The target is a DUF1353 domain-containing protein from Fibrobacter, possibly a single domain of it: MNFRLKSWDVFSWTAMRGGLFRLDNDFRAVWTDNDGKEYRFEFRRGLVWDGASVPKIFRWYLPNIDEMNLPYTLAGLVHDFCYGSECLPKDLADDLFRGTMRDAGIPRRKASFAEWLVEHFAKSHYGRKNDSHGIRFYGNMYRGR

The starting design is a 73-residue minibinder: MKLPEYKNLSKEEKKQLKEFHKIALPTHKDLLENGKLSEKNRKRLEEIIEKIEKGKLVEAFQDSIDFLEEFLD

Modelled complex:
Amino acid sequence: MNFRLKSWDVFSWTAMRGGLFRLDNDFRAVWTDNDGKEYRFEFRRGLVWDGASVPKIFRWYLPNIDEMNLPYTLAGLVHDFCYGSECLPKDLADDLFRGTMRDAGIPRRKASFAEWLVEHFAKSHYGRKNDSHGIRFYGNMYRGR
Amino acid sequence: MKLPEYKNLSKEEKKQLKEFHKIALPTHKDLLENGKLSEKNRKRLEEIIEKIEKGKLVEAFQDSIDFLEEFLD
């Protein structure tokens, strides 16, 4: 599935201890799939994420935050949200990650490697629901047509 | 982009490096046996596999990333 980031609101975050990030404001983002079907997400203030799908050893190559590239940061945020909430199947969540990175300007080969990486290293993280981090799932996926 | 020497990696980083090579090595071997590689890329891949098997994990890590990036497109 080739997702395209259609629209997104500006958002900001606060860095927390332990490499976590907390969303500062509510915002919406919309993707389309190959058929033009819309996937609308509403992210709520207080959502926590860390990009744990990308192992620490790779973060020199694939950082989990880019303050100068909100779509890049959104790729990690939406991927963590999908993994924790299970609002999309794992394979679609991984496709969404790759598509968002490409729309953020990441070269196709690097984005494909990034997807391969999360597909193989983050499999055990999908649906791992951290009850102590219930805030991590704060948001909704709302499908359009 | 340059990783520190293996001895300077954290315990977590060493574990993740080993996990990467456990996943990457079978992929490299499959490409070598079943892929349609140029002579240059065949030699390049053989060198990567050799480094991994000799335990030169940091040296092979960057090479593996570069190679897989080119072939996972």

The site is mostly helical. One stretch of the target supplies P55, K56, I57, F58, W60 and Y61. Another supplies basic R108, R109 and K110, followed by a largely aromatic surface that includes F113, W116, L117, H120 and F121. The binder meets them with helices 1 and 3 and its terminal loops. All structures and changes in binding here come from computation, not measurement. Each trial makes one substitution in the template, the best design so far, and is compared with it.

Trial 1 changes L to F at position 17 in helix 1, where the leucine has no steady target contact. Predicted binding is reduced. The ring reaches target I57, but binder Q16 loses its hydrogen bond to the backbone of target K56, possibly a poor exchange.

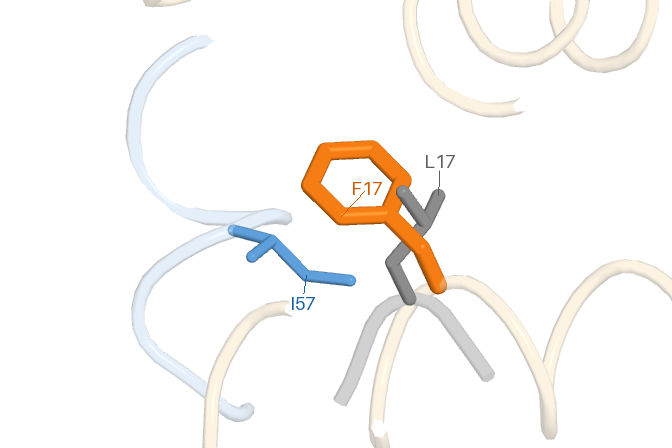
L to F at position 17 beside target I57, with the old side chain gray, the new one orange and target residues blue, as in all the close-ups. Dashes in these pictures mark polar contacts in a single prediction; some don't hold up in repeat predictions, and the text doesn't count them.

In trial 2, F to A at position 61 removes a helix 3 ring that rests on target I57 and F58. Predicted binding is essentially unchanged, and the template stays. Alanine makes no steady contact, but binder L3, L17 and F20 pick up target F58, I57 and L117 respectively, which may compensate.

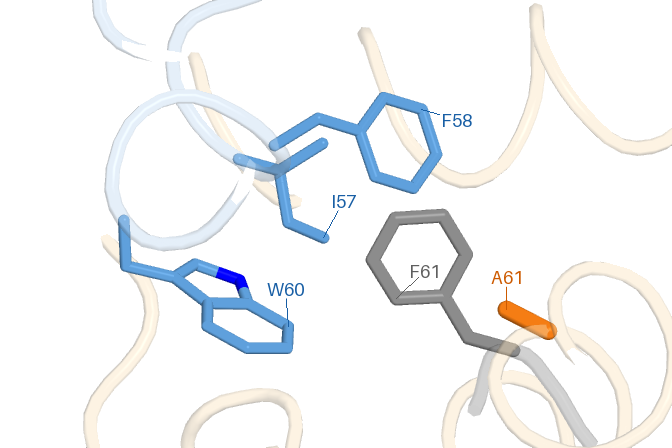
F to A at position 61, with target I57, F58 and W60.

Binder Q16, in helix 1, lies against target P55 and I57 and hydrogen-bonds to the backbone of K56 and I57. Trial 3 changes Q to I at position 16. The modelled interaction gets much weaker, and the variant has no reliable placement. Isoleucine's side chain cannot form hydrogen bonds, the likely cause.

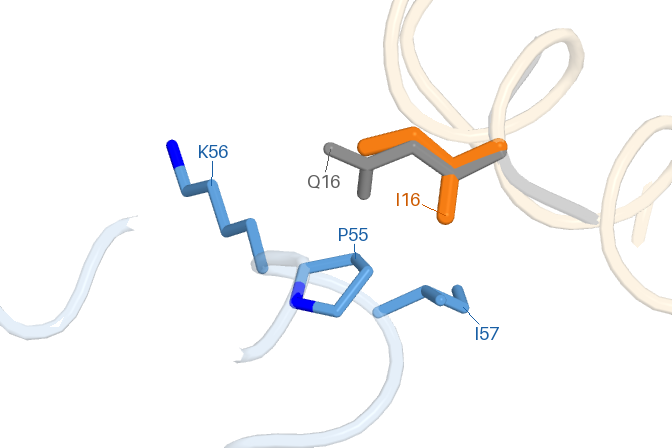
Q to I at position 16, laid onto the template's pose, with target P55, K56 and I57.

Trial 4 substitutes E to F at position 69. This helix 3 glutamate hydrogen-bonds to target Y61 and leans on R109 and K110. Predicted binding is greatly reduced, with the binder's position left uncertain. A phenyl ring presumably offers neither a partner for the tyrosine hydroxyl nor a charge to match the basic neighbours.

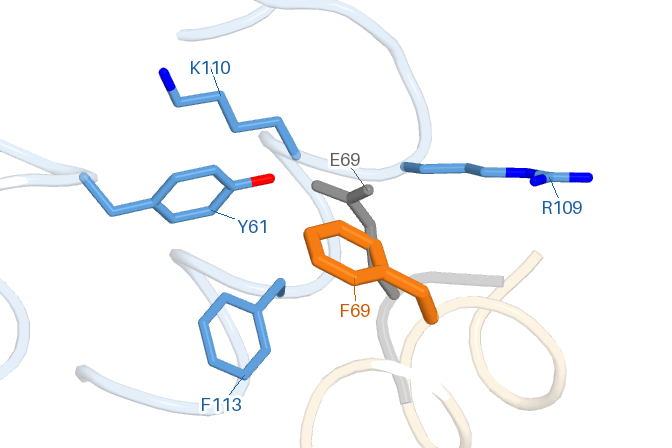
E to F at position 69, with target Y61, R109, K110 and F113.

Trial 5 is E to H at position 13, where the helix 1 glutamate touches target I57. The modelled interaction gets weaker. No trustworthy pose emerges, so it is only a guess that the negative charge is missed near target K56.

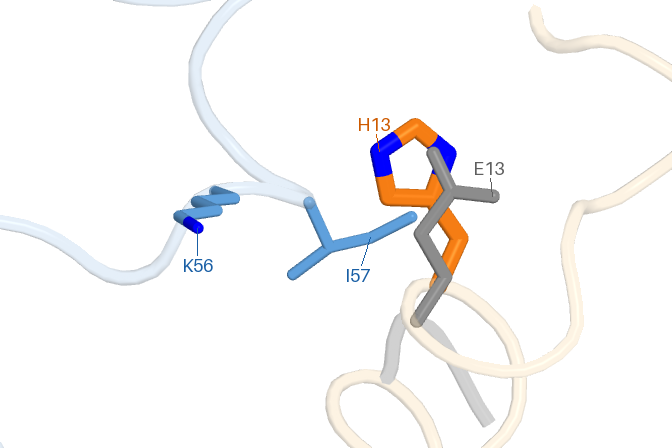
E to H at position 13, with target K56 and I57.

Further along helix 1, binder E19 rests against target F121, and trial 6 changes E to V at position 19. Predicted binding falls sharply, and the docking is too uncertain to read contacts from. Valine's shorter reach and poorer fit to a helix could both contribute.

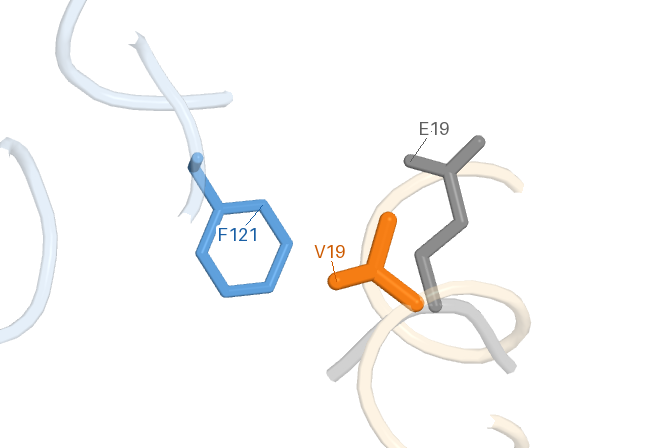
E to V at position 19, laid onto the template's pose, with target F121.

Trial 7 makes L to E at position 72, in the C-terminal loop, where leucine contacts target W116. Predicted binding is reduced. The glutamate sits instead by target P107 and R109, hydrogen-bonding to the backbone of R108 and R109, while binder F61 and I65 lose target I57 and F58 respectively. The new polar contacts apparently do not repay the lost hydrophobic packing.

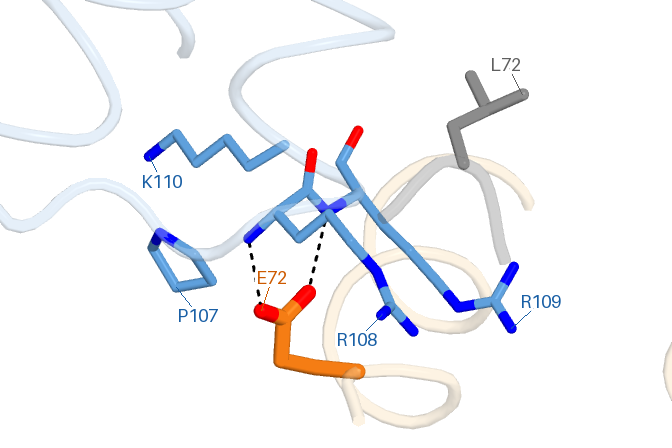
L to E at position 72, the template laid onto the variant's pose, with target P107, R108, R109 and K110.

In the N-terminal loop, binder L3 lies on target W60. With L to M at position 3, trial 8 improves predicted binding and becomes the template. Methionine keeps the tryptophan contact; elsewhere, binder E12 gains a salt bridge with target K56, and binder E69 and L72 gain packing on target Y61 and F113. A flexible side chain may let the binder settle more comfortably.

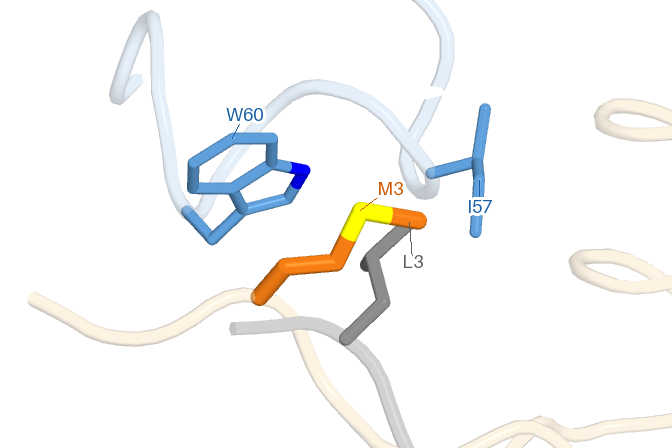
L to M at position 3, with target I57 and W60.

Trial 9 tries L to F at position 17 on the M3 template, where leucine only grazes target I57. The modelled interaction gets weaker. Phenylalanine packs against I57, but binder E12 and E13 lose their contacts with target K56, and binder L9 leaves I57. The ring may be disturbing its neighbours.

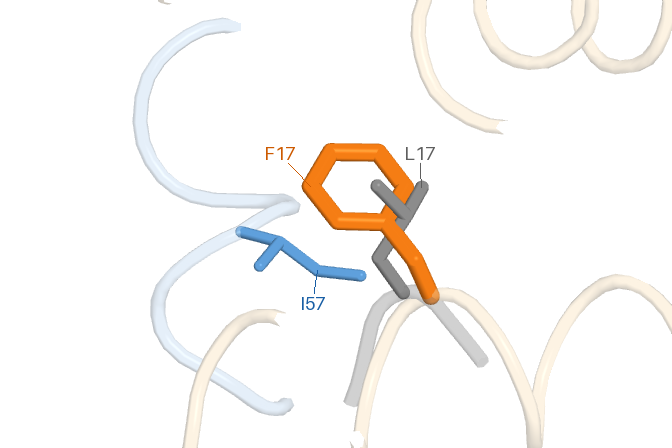
L to F at position 17, with target I57.

Trial 10 changes V to E at position 58, a helix 3 residue with no lasting hold on the target. Predicted binding is improved, and E58 joins M3 in the template. The glutamate makes no steady contact either, and binder Q62 loses target W60, so the contacts do not explain the gain. Glutamate may simply suit an exposed helix better.

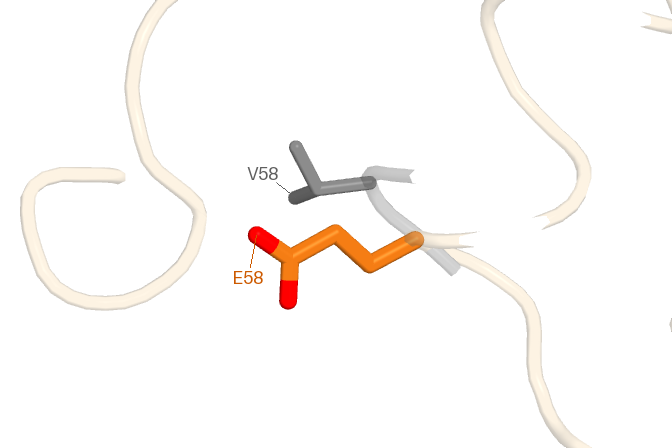
V to E at position 58, with no target residue close enough to draw.

In trial 11 the substitution is E to M at position 69, where glutamate hydrogen-bonds to target Y61 and packs against Y61, R109 and K110. Predicted binding is reduced. Methionine keeps the packing and adds target F113, but the hydrogen bond is gone. Together with the phenylalanine result, this suggests that the carboxylate matters.

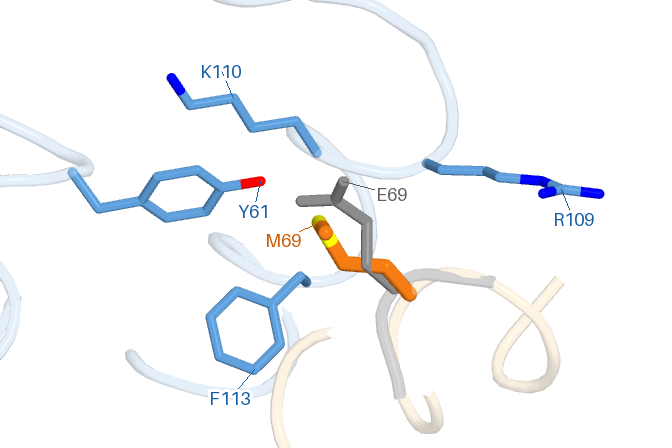
E to M at position 69, with target Y61, R109, K110 and F113.

Binder F20, in helix 1, nestles among target F58, F113, W116 and F121. Trial 12 changes F to L at position 20, and the modelled interaction gets far weaker. Leucine no longer reaches F113, binder Q16 loses its hydrogen bonds to the target backbone, and binder F61 leaves target I57. The full ring probably fills this aromatic hollow and keeps the helix in register.

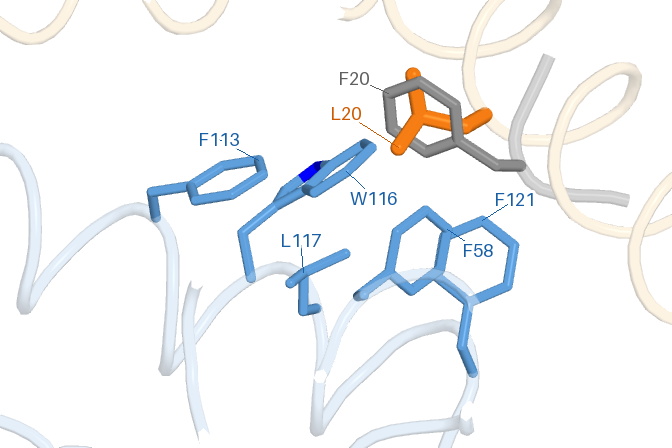
F to L at position 20, with target F58, F113, W116, L117 and F121.

Trial 13 brings L to F at position 17 to the template carrying M3 and E58, in which the leucine makes no consistent target contact. Predicted binding is improved, and F17 is carried forward. The ring only brushes target I57, and binder E69 loses target R109, so the contacts offer no clear reason. Neither Q16 nor E13 of the binder loses a contact this time; the effect seems to depend on the background.

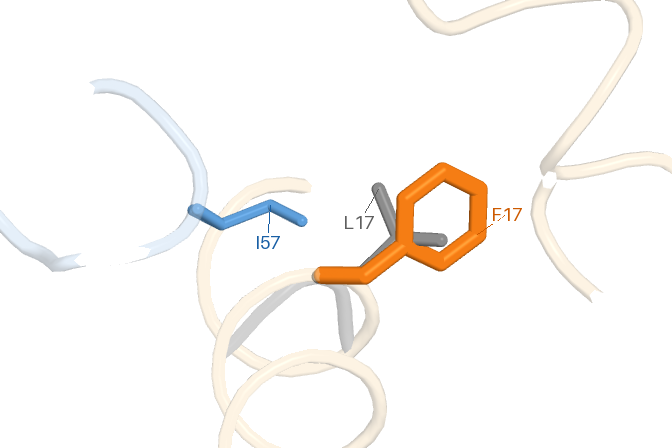
L to F at position 17, with target I57.

Trial 14 makes Q to M at position 16, replacing the glutamine that touches target P55 and I57 and bonds to the K56 and I57 backbone. Predicted binding is greatly reduced. Methionine keeps the packing and adds target F121, but the backbone bonds disappear, as does the bond from binder E69 to target Y61. As with isoleucine, a nonpolar group seems unable to replace the amide.

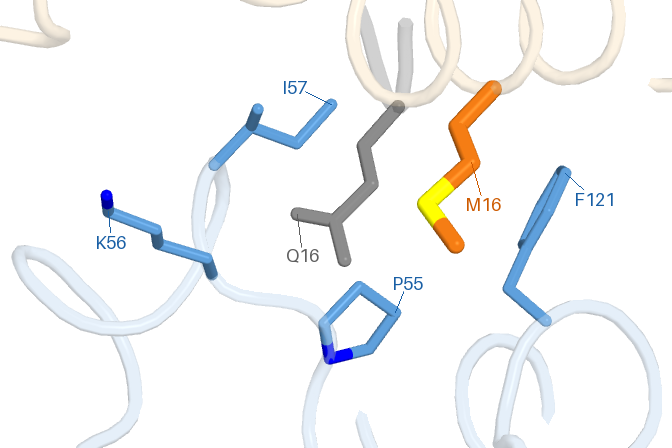
Q to M at position 16, with target P55, K56, I57 and F121.

Trial 15 shortens the side chain lying on target W60, with M to A at position 3. The modelled interaction gets weaker. Alanine still touches W60, though binder E69 loses target F113. A methyl group probably covers too little of the indole.

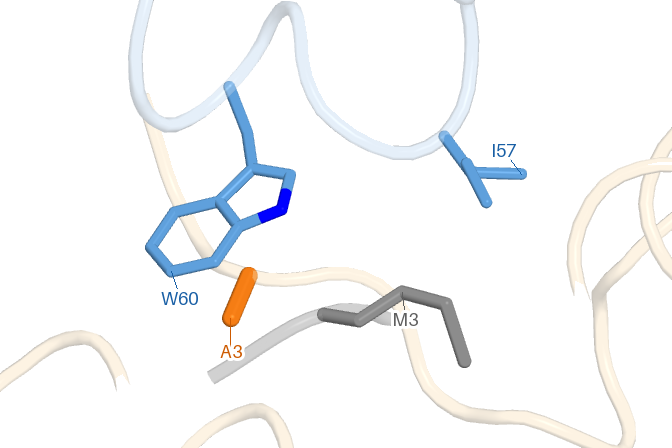
M to A at position 3, with target I57 and W60.

In trial 16, L to Y at position 68 replaces a helix 3 leucine that sits on target F113 and W116. Predicted binding drops steeply. Tyrosine finds no stable contact, and binder F20, E69 and L72 lose target L117, K110 and F113 respectively. The larger, more polar ring likely does not fit.

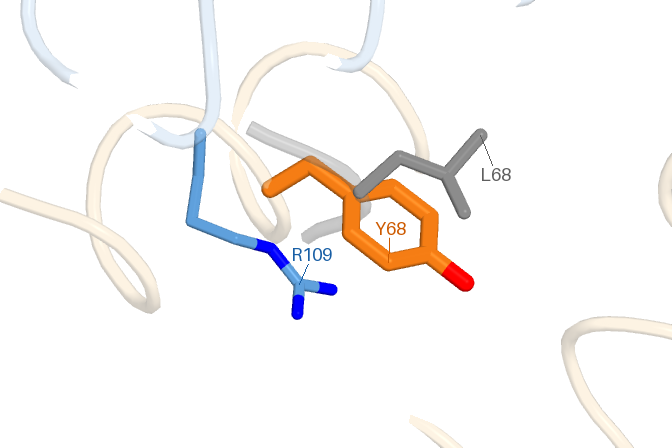
L to Y at position 68, the template laid onto the variant's pose, with target R109.

Trial 17 changes Q to E at position 16, putting a carboxylate where the amide meets target P55 and I57 and bonds to the K56 and I57 backbone. Predicted binding is reduced. Glutamate retains those bonds and adds packing on K56, while binder E69 loses target F113. The contacts hardly explain the loss, but a charge may be costlier to bury here than a neutral amide.

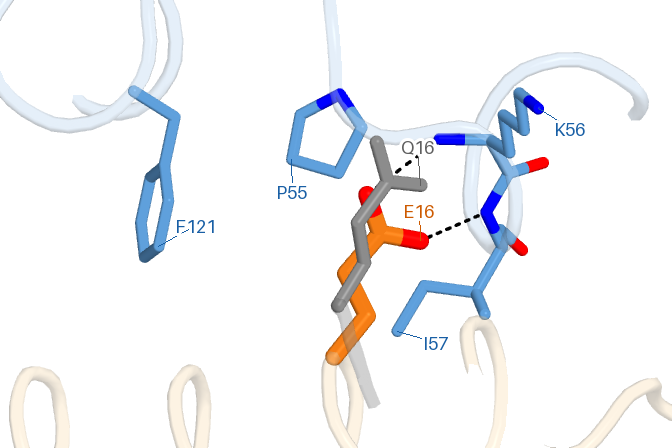
Q to E at position 16, with target P55, K56, I57 and F121.

The best design comes from trial 13 and combines L to M at position 3, L to F at position 17 and V to E at position 58. Its predicted binding is greatly improved over the start, and its interface is modelled with confidence.

Its sequence is: MKMPEYKNLSKEEKKQFKEFHKIALPTHKDLLENGKLSEKNRKRLEEIIEKIEKGKLEEAFQDSIDFLEEFLD

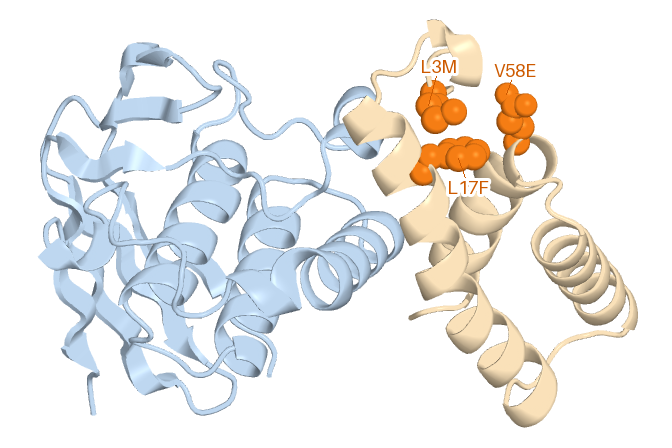
The final complex, with the target pale blue, the binder pale orange and side chains that differ from the start as orange spheres.

Against this target, the predictions favor a hydrophobic centre flanked by specific polar contacts. At the centre they favor phenylalanine at binder position 20 among the target's aromatic rings, and leucines at 68 and 72 against target F113 and W116. Binder I23 and I65 extend this surface but are untested. At the flanks they favor a neutral glutamine at 16 for the target K56 and I57 backbone, glutamate at 69 for target Y61, and methionine at 3 over target W60. Glutamates at 13 and 19 are also preferred, on less certain structural grounds, as is glutamate at 58, away from the interface. The ring at binder position 61 looks dispensable in the starting design, and one at 17 helps only with both M3 and E58 present.

The predictions argue against nonpolar residues at binder positions 16 and 69, a smaller side chain at 20, alanine at 3, tyrosine at 68 and glutamate at 72. Extra packing does not appear to make up for a lost hydrogen bond at 16 or 69.